# Designing a minibinder against a DUF6998 domain-containing protein from Chloroflexia bacterium

Target sequence: MDELRARKLIRSANNPVADYAEGLVAAKLDLTLAPGATPGYDAIGRDGTKYQIKARRLRPERPSRQLSAIRNLEKGSFDQLIVVLFDQTFNIEEMWQLPFDVVRDYATYRSHVNAHILNARGAVLADPRSRRLV

Starting binder: MNLELYSPRAREVMRQFVALIPDREQVHDAVEPFEDFLEAHLTAAELADFYERMQRFPGHDLISIIFHTWDEANQ

In silico complex, binder last:
């Protein structure tokens, strides 16, 4: 493997799955994307509702549904989490809206990461406060 | 976390991956690159074994595995 290519892959903060998901969600929900360095949320609705957006591509070889870590969850910087789960060809397989209180109730703090971890499966998606959008 | 629960081959590939991460903070963005790296360096059977073990043990999520491996390598 080309070491320079591997270093670019590892050092790149660019996440095209996340970028694509933010665009799709903003269009679907009529949101304004926040500036790229805004901590705590990714987009804001016309009513002022703050949205965090997380995405993952689902593949049979990679059965994990773990979302990227949520830093500083306790600050309450977003009101809604939008989870986008793409299939292998980047079609939307699932899209969920989770209120902050649901995220807080189900996410698990990991001290060595200093962040909360949420898996987009099971009880969190079955919670009556969670809403499937797609 | 007990990384000895993974196969010797998987642990070697995990160590190779974290050697490419110079700054602990960059691990937060490393989950998809980690999965890409495992898929490129393990056989299909070895990769399936890795995920089977990860799913068997409580608290074994991908980002935690990367952080613990990185920390072990940088003691």
């Amino acid at each position: 493997m080309d070491e320079l290519r591997a270093r670019k892959l590892i050092r790149s903060a660019n996440n095209p799955v996340a970028d694509y998901a933010e665009g799709l969600v903003a269009a679907k929900l009529d949101l304004t994307l926040a500036p790229g360095a805004t901590p705590g949320y990714d987009a804001i609705g016309r009513d002022g509702t703050k949205y965090q957006i997380k995405a993952r591509r689902l593949r049979p070889e990679r059965p994990s549904r773990q979302l990227s870590a949520i830093r500083n969850l306790e600050k309450g910087s977003f009101d809604q989490l939008i989870v986008v789960l793409f299939d292998q060809t980047f079609n939307i397989e699932e899209m969920w809206q989770l209120p902050f209180d649901v995220v807080r109730d189900y996410a698990t703090y990991r001290s060595h990461v200093n962040a909360h971890i949420l898996n987009a499966r099971g009880a969190v998606l079955a919670d009556p406060r969670s809403r499937r959008l797609v | 976390m007990n990384l000895e629960l993974y196969s010797p081959r998987a642990r070697e590939v995990m160590r190779q991956f974290v050697a490419l991460i110079p700054d602990r903070e960059q691990v937060h963005d490393a989950v998809e690159p980690f999965e890409d790296f495992l898929e490129a360096h393990l056989t299909a059977a070895e990769l399936a074994d890795f995920y089977e073990r990860m799913q068997r043990f409580p608290g074994h999520d991908l980002i935690s595995i990367i952080f613990h491996t990185w920390d072990e390598a940088n003691q």

All structures and binding outcomes here are computed predictions, not laboratory measurements.

## Step 1: Tyr51→Trp

What does a larger ring do in binder helix 3?

Prediction: Affinity decreases. Tyr51 rests against the target's Arg62 and Pro63. Tryptophan keeps these contacts, reaches target Ser64 and hydrogen-bonds to the backbone of target Glu61, but binder Phe67 loses touch with target His112. The extra bulk may shift the binder's seating. Tyrosine stays.

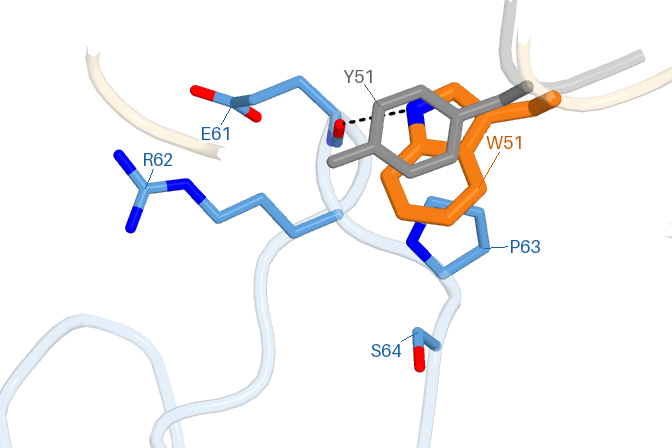
Tyr51→Trp near target Glu61, Arg62, Pro63 and Ser64, with the old side chain gray, the new one orange and target residues blue. Throughout, dashed lines are the polar contacts of just the one model drawn; the description keeps to bonds found in a majority of the models.

## Step 2: Glu39→Lys + Ala44→Pro

How does the binder respond to a charge reversal in helix 2 and a proline in helix 3?

Prediction: Affinity decreases sharply, and no reliable bound arrangement emerges. Glu39 forms salt bridges with target Arg59 and Arg62, which could repel lysine. Ala44 has no lasting target contact, but proline could disturb its helix. Either mutation may be responsible, and both are dropped.

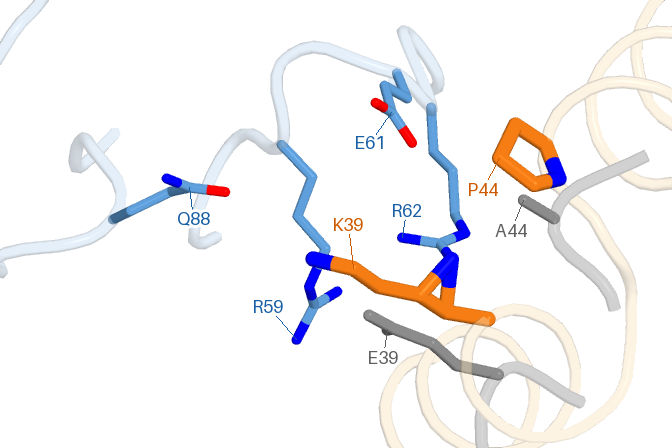
Glu39→Lys + Ala44→Pro, with target Arg59, Glu61, Arg62 and Gln88.

## Step 3: Ser64→Val

What follows when a hydroxyl in binder helix 4 gives way to a nonpolar branch?

Prediction: Affinity is essentially unchanged. Serine touches and hydrogen-bonds to target His112, whereas valine leans on target Arg110 and Val113. The new packing may offset the lost bond. The parent sequence, meaning the best design so far, keeps serine.

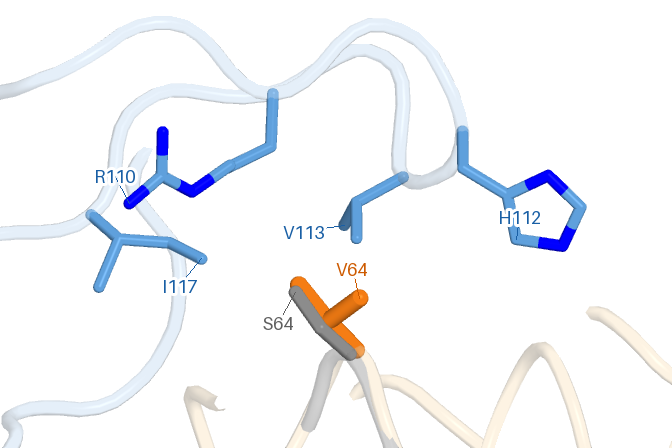
Ser64→Val, with target Arg110, His112, Val113 and Ile117.

## Step 4: His41→Arg

Does an arginine at this position in binder helix 2 matter?

Prediction: Affinity holds about level. Neither side chain engages the target consistently, which probably explains the tolerance. Histidine remains.

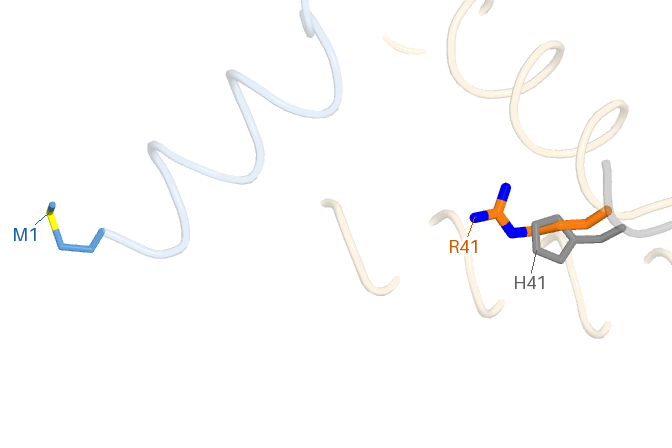
His41→Arg, with target Met1.

## Step 5: Glu39→Gln + His68→Phe

What happens with an amide in binder helix 2 and a nonpolar ring in helix 4?

Prediction: Affinity increases. Glu39 pairs with target Arg59 and Arg62 but also lies close to the negative target Glu61. Glutamine gives up the salt bridges and hydrogen-bonds to both Glu61 and Arg62, plausibly relieving repulsion. In helix 4, phenylalanine lies against target His112, as histidine does. The gain cannot be assigned to either mutation alone, and both enter the parent sequence.

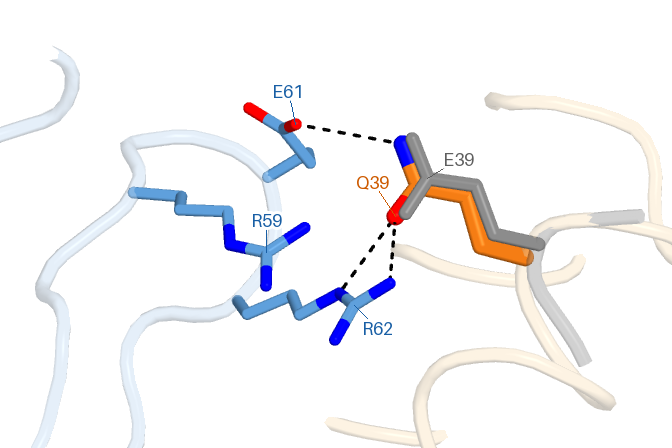
Glu39→Gln, with target Arg59, Glu61 and Arg62.

## Step 6: Arg24→Ser + Leu62→Ser

What is the effect of serines in binder helices 2 and 4?

Prediction: A large decrease in affinity follows. Ser24 lacks the hydrogen bond that arginine makes to the backbone of target His112. Ser62 retains leucine's backbone bond to target Gln66, though its small side chain may support the binder's fold less well. Binder His28 gains contacts with target Ala69 and Val113, while binder Asp61 leaves target Ile117, suggesting a shifted fit. Either serine could be the cause, and neither is kept.

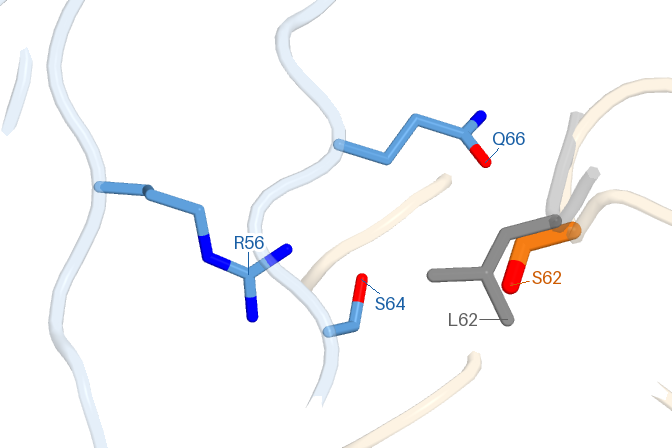
Leu62→Ser, with target Arg56, Ser64 and Gln66.

## Step 7: Asp61→Asn

What does neutralizing this residue, in the loop before binder helix 4, do?

Prediction: Affinity decreases steeply, leaving the binder's placement uncertain. Aspartate forms a salt bridge with target Arg110 and touches target Ile117. Asparagine is nearly the same size but uncharged, so the negative charge appears to be what matters. Aspartate stays.

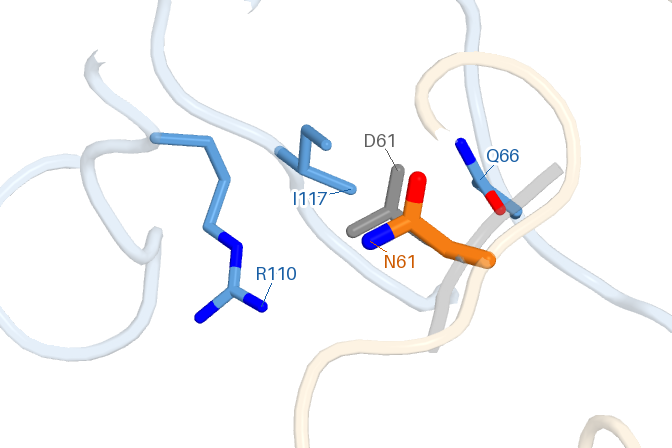
Asp61→Asn, with target Gln66, Arg110 and Ile117.

## Step 8: Met54→Ile

How does a branched side chain compare with a flexible one in binder helix 3?

Prediction: Affinity decreases. Methionine only grazes target Ser64 and Gln66, and isoleucine makes no persistent contact, although the backbone of binder Gly59 gains a hydrogen bond to target Arg110. These small changes do not clearly explain the loss. Methionine is retained.

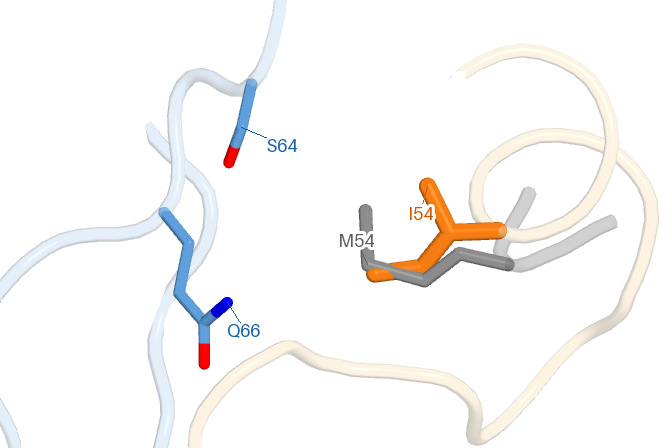
Met54→Ile, with target Ser64 and Gln66.

## Step 9: Val31→Leu

What difference does one more carbon make in binder helix 2?

Prediction: Affinity increases. Valine has no regular contact with the target, whereas leucine reaches target Gln66, probably filling a gap. Elsewhere, binder Phe17 and Ile21 meet target Ile10 and binder Leu47 meets target Glu61, while binder Ile63 loses target Ile117. Leucine is carried forward.

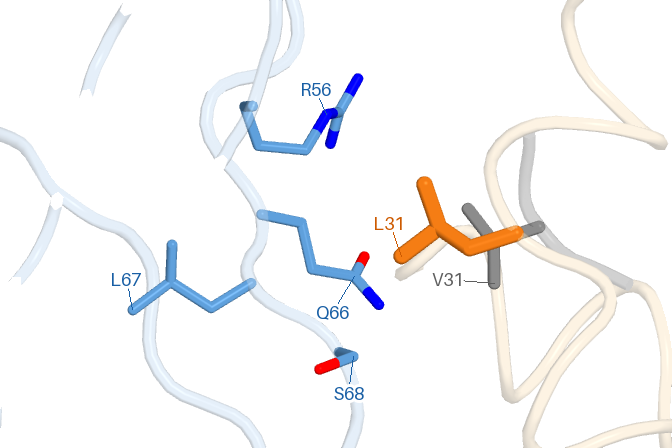
Val31→Leu, with target Arg56, Gln66, Leu67 and Ser68.

## Step 10: His28→Tyr

How does exchanging one aromatic side chain for another in binder helix 2 play out?

Prediction: Affinity increases. Histidine sits against target Arg71 and Val113. Tyrosine keeps the Arg71 contact and hydrogen-bonds to the Val113 backbone, so its longer reach and hydroxyl seem to suit this site. Binder Ile63 also regains target Ile117 and forms a backbone bond to target Gln66. Tyrosine joins the parent sequence.

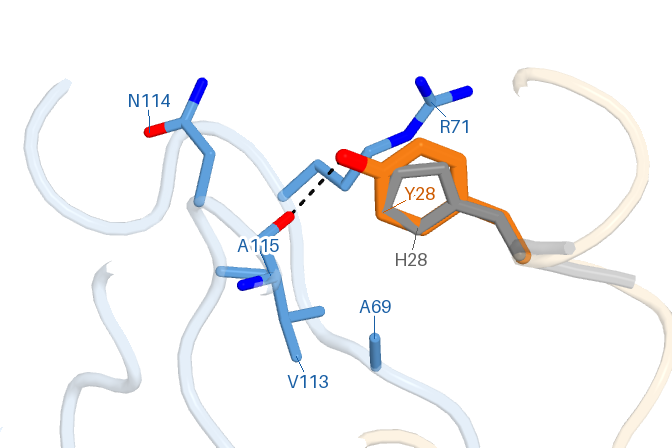
His28→Tyr, with target Ala69, Arg71, Val113, Asn114 and Ala115.

## Step 11: Ile63→Thr

What comes of a smaller, more polar branch in binder helix 4?

Prediction: The mutation increases affinity. Isoleucine nestles against target Val113 and Ile117 and bonds to target Gln66 through its backbone. Threonine preserves that packing and hydrogen-bonds to Gln66 through its side chain, while binder Asp61 also gains a bond to Gln66. A methyl beside a hydroxyl plausibly matches this partly nonpolar, partly polar surface. Threonine is adopted.

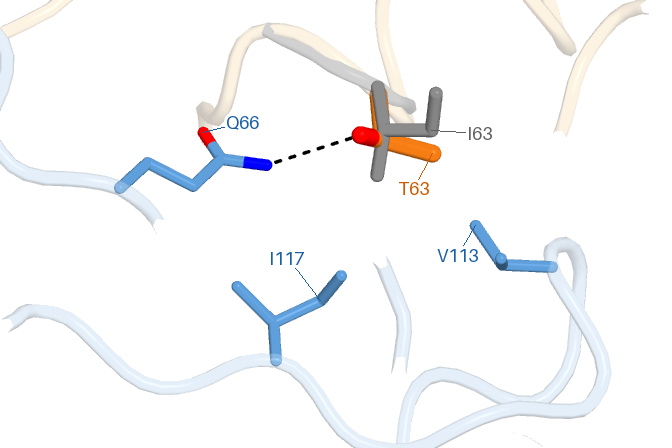
Ile63→Thr, with target Gln66, Val113 and Ile117.

## Step 12: Leu62→Tyr

What does an aromatic ring do one position earlier in binder helix 4?

Prediction: Affinity decreases. Tyrosine keeps leucine's backbone bond to target Gln66 and adds packing against target Ser64 and Gln66. However, binder Arg24 loses its bond to target His112, and binder Gln39 and Leu47 lose packing with target Arg62 and Glu61, respectively. The ring may gain local contact at the expense of the wider fit. Leucine stays.

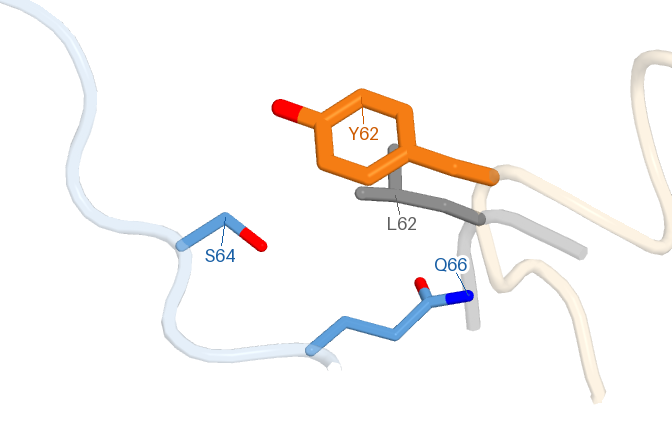
Leu62→Tyr, with target Ser64 and Gln66.

## Step 13: Gln55→Glu

Does an added negative charge in binder helix 3 make a difference?

Prediction: Affinity stays much the same. Glutamine just brushes target Pro63, while glutamate forms a salt bridge with target Arg121. Binder Asp61 meanwhile loses its hydrogen bond to target Gln66, which may cancel any benefit. Glutamine remains.

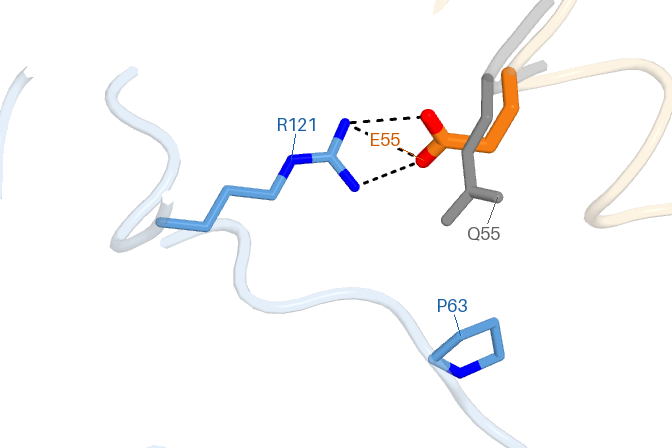
Gln55→Glu, with target Pro63 and Arg121.

## Step 14: Tyr28→His

What happens when histidine returns to binder helix 2, now with Thr63 present?

Prediction: The reversal decreases affinity. Histidine still lies against target Arg71 but lacks tyrosine's hydrogen bond to the backbone of target Val113. Together with step 10, this suggests that the bond contributes to tyrosine's advantage. The parent sequence keeps Tyr28.

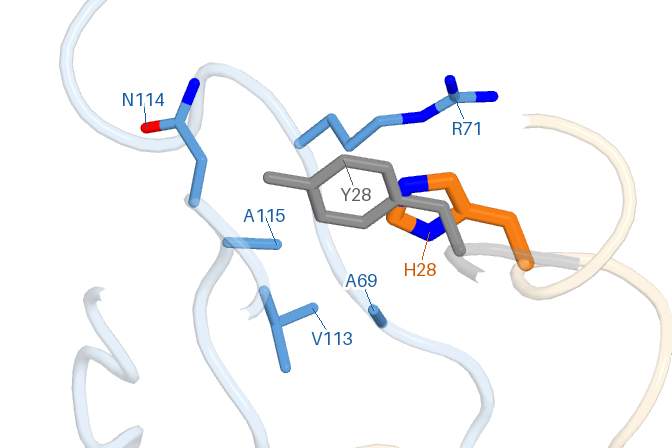
Tyr28→His, with target Ala69, Arg71, Val113, Asn114 and Ala115.

## Step 15: Leu47→Met

How does an unbranched nonpolar side chain fare here in binder helix 3?

Prediction: There is no clear change in affinity. Leucine rests against target Glu61, whereas methionine only skims target Glu61 and Arg62. Close packing here seems to contribute little. Leucine is left in place.

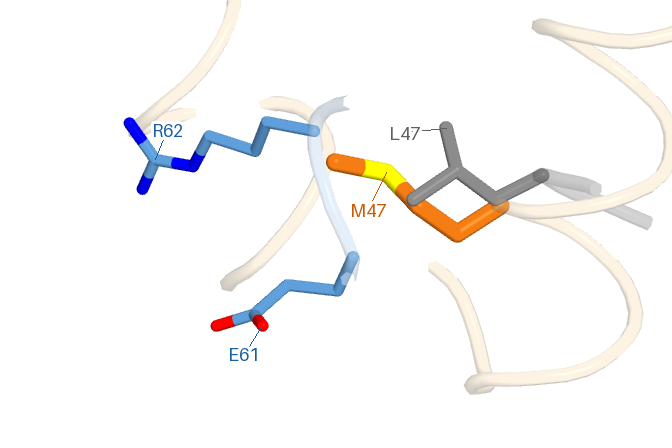
Leu47→Met, with target Glu61 and Arg62.

## Step 16: Asp61→Lys

What does a positive charge do in the loop before binder helix 4?

Prediction: Affinity decreases greatly, and the model finds no dependable binding position. In the parent sequence, aspartate pairs with target Arg110, hydrogen-bonds to target Gln66 and touches target Ile117. Lysine could repel Arg110, but neutral asparagine also causes a large predicted loss, so removing the salt bridge is the likelier shared cause. Aspartate is kept.

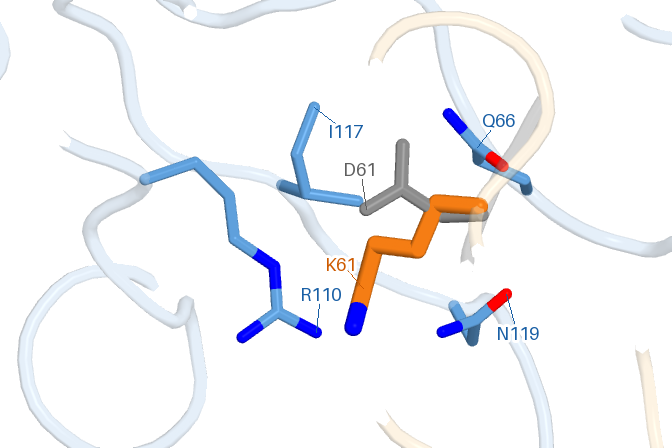
Asp61→Lys laid onto the parent's pose, with target Gln66, Arg110, Ile117 and Asn119.

## Step 17: Glu35→Met + Asp36→Glu

What follows from making one acid in binder helix 2 nonpolar and lengthening its neighbor?

Prediction: Affinity decreases. Glu35 forms a salt bridge with target Arg56, and Asp36 pairs with target Arg59 and Arg62. Met35 lies against Arg56 and Arg62, and Glu36 against Arg62, but the salt bridges disappear. Binder Asp61 also loses its bond to target Gln66. Packing seems a poor substitute for charge pairing here, though the two mutations' effects cannot be separated. Neither is carried forward.

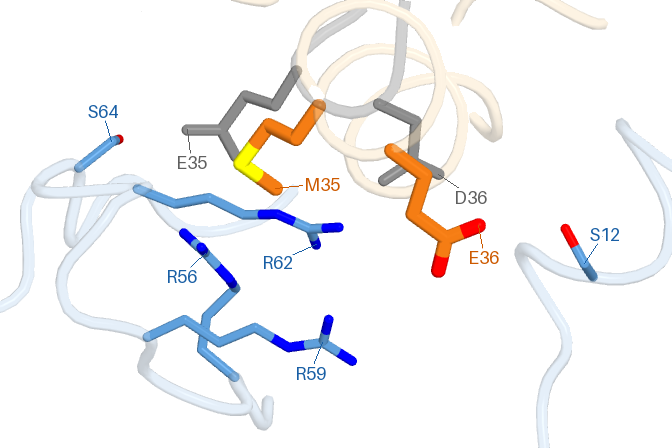
Glu35→Met + Asp36→Glu, with target Ser12, Arg56, Arg59, Arg62 and Ser64.

## The final design

The best design is the parent sequence from step 11, carrying His28→Tyr + Val31→Leu + Glu39→Gln + Ile63→Thr + His68→Phe. Its predicted affinity is far higher than the starting binder's, and its interface is modelled with confidence.

Final binder: MNLELYSPRAREVMRQFVALIPDREQVYDALEPFEDFLQAHLTAAELADFYERMQRFPGHDLTSIIFFTWDEANQ

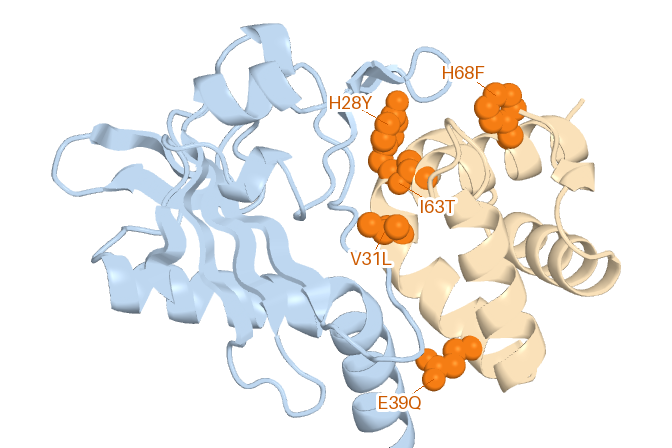
The final complex, with the target pale blue, the binder pale orange and side chains that differ from the start as orange spheres.

## What this target wants from a binder

The predictions favor acids that meet the target's arginines. Binder Asp61, opposite target Arg110, is the clearest case. In the final model, binder Glu32 and Glu35 also pair with target Arg56, binder Asp36 with target Arg59 and Arg62, and binder Glu25 with target Arg71. At binder position 39, where target Glu61 adjoins Arg62, neutral glutamine is favored, although its gain comes jointly with binder Phe68, which lies against target His112.

Around target Gln66 and Val113, the predictions favor well-matched size and hydrogen bonding. Binder Leu31 is long enough to reach Gln66, binder Tyr28 bonds to the Val113 backbone, and binder Thr63 combines a bond to Gln66 with nonpolar contact. Binder Arg24, which bonds to the backbone of target His112, is worth preserving, though it is never tested alone.

The predictions disfavor removing the charge at binder position 61, larger rings at 51 or 62, isoleucine at 54, and the pairs Lys39 + Pro44, Ser24 + Ser62 and Met35 + Glu36. Binder positions 41, 47, 55 and 64 tolerate the substitutions tried. A new contact alone does not ensure higher predicted affinity, since it may come at the cost of others across the interface.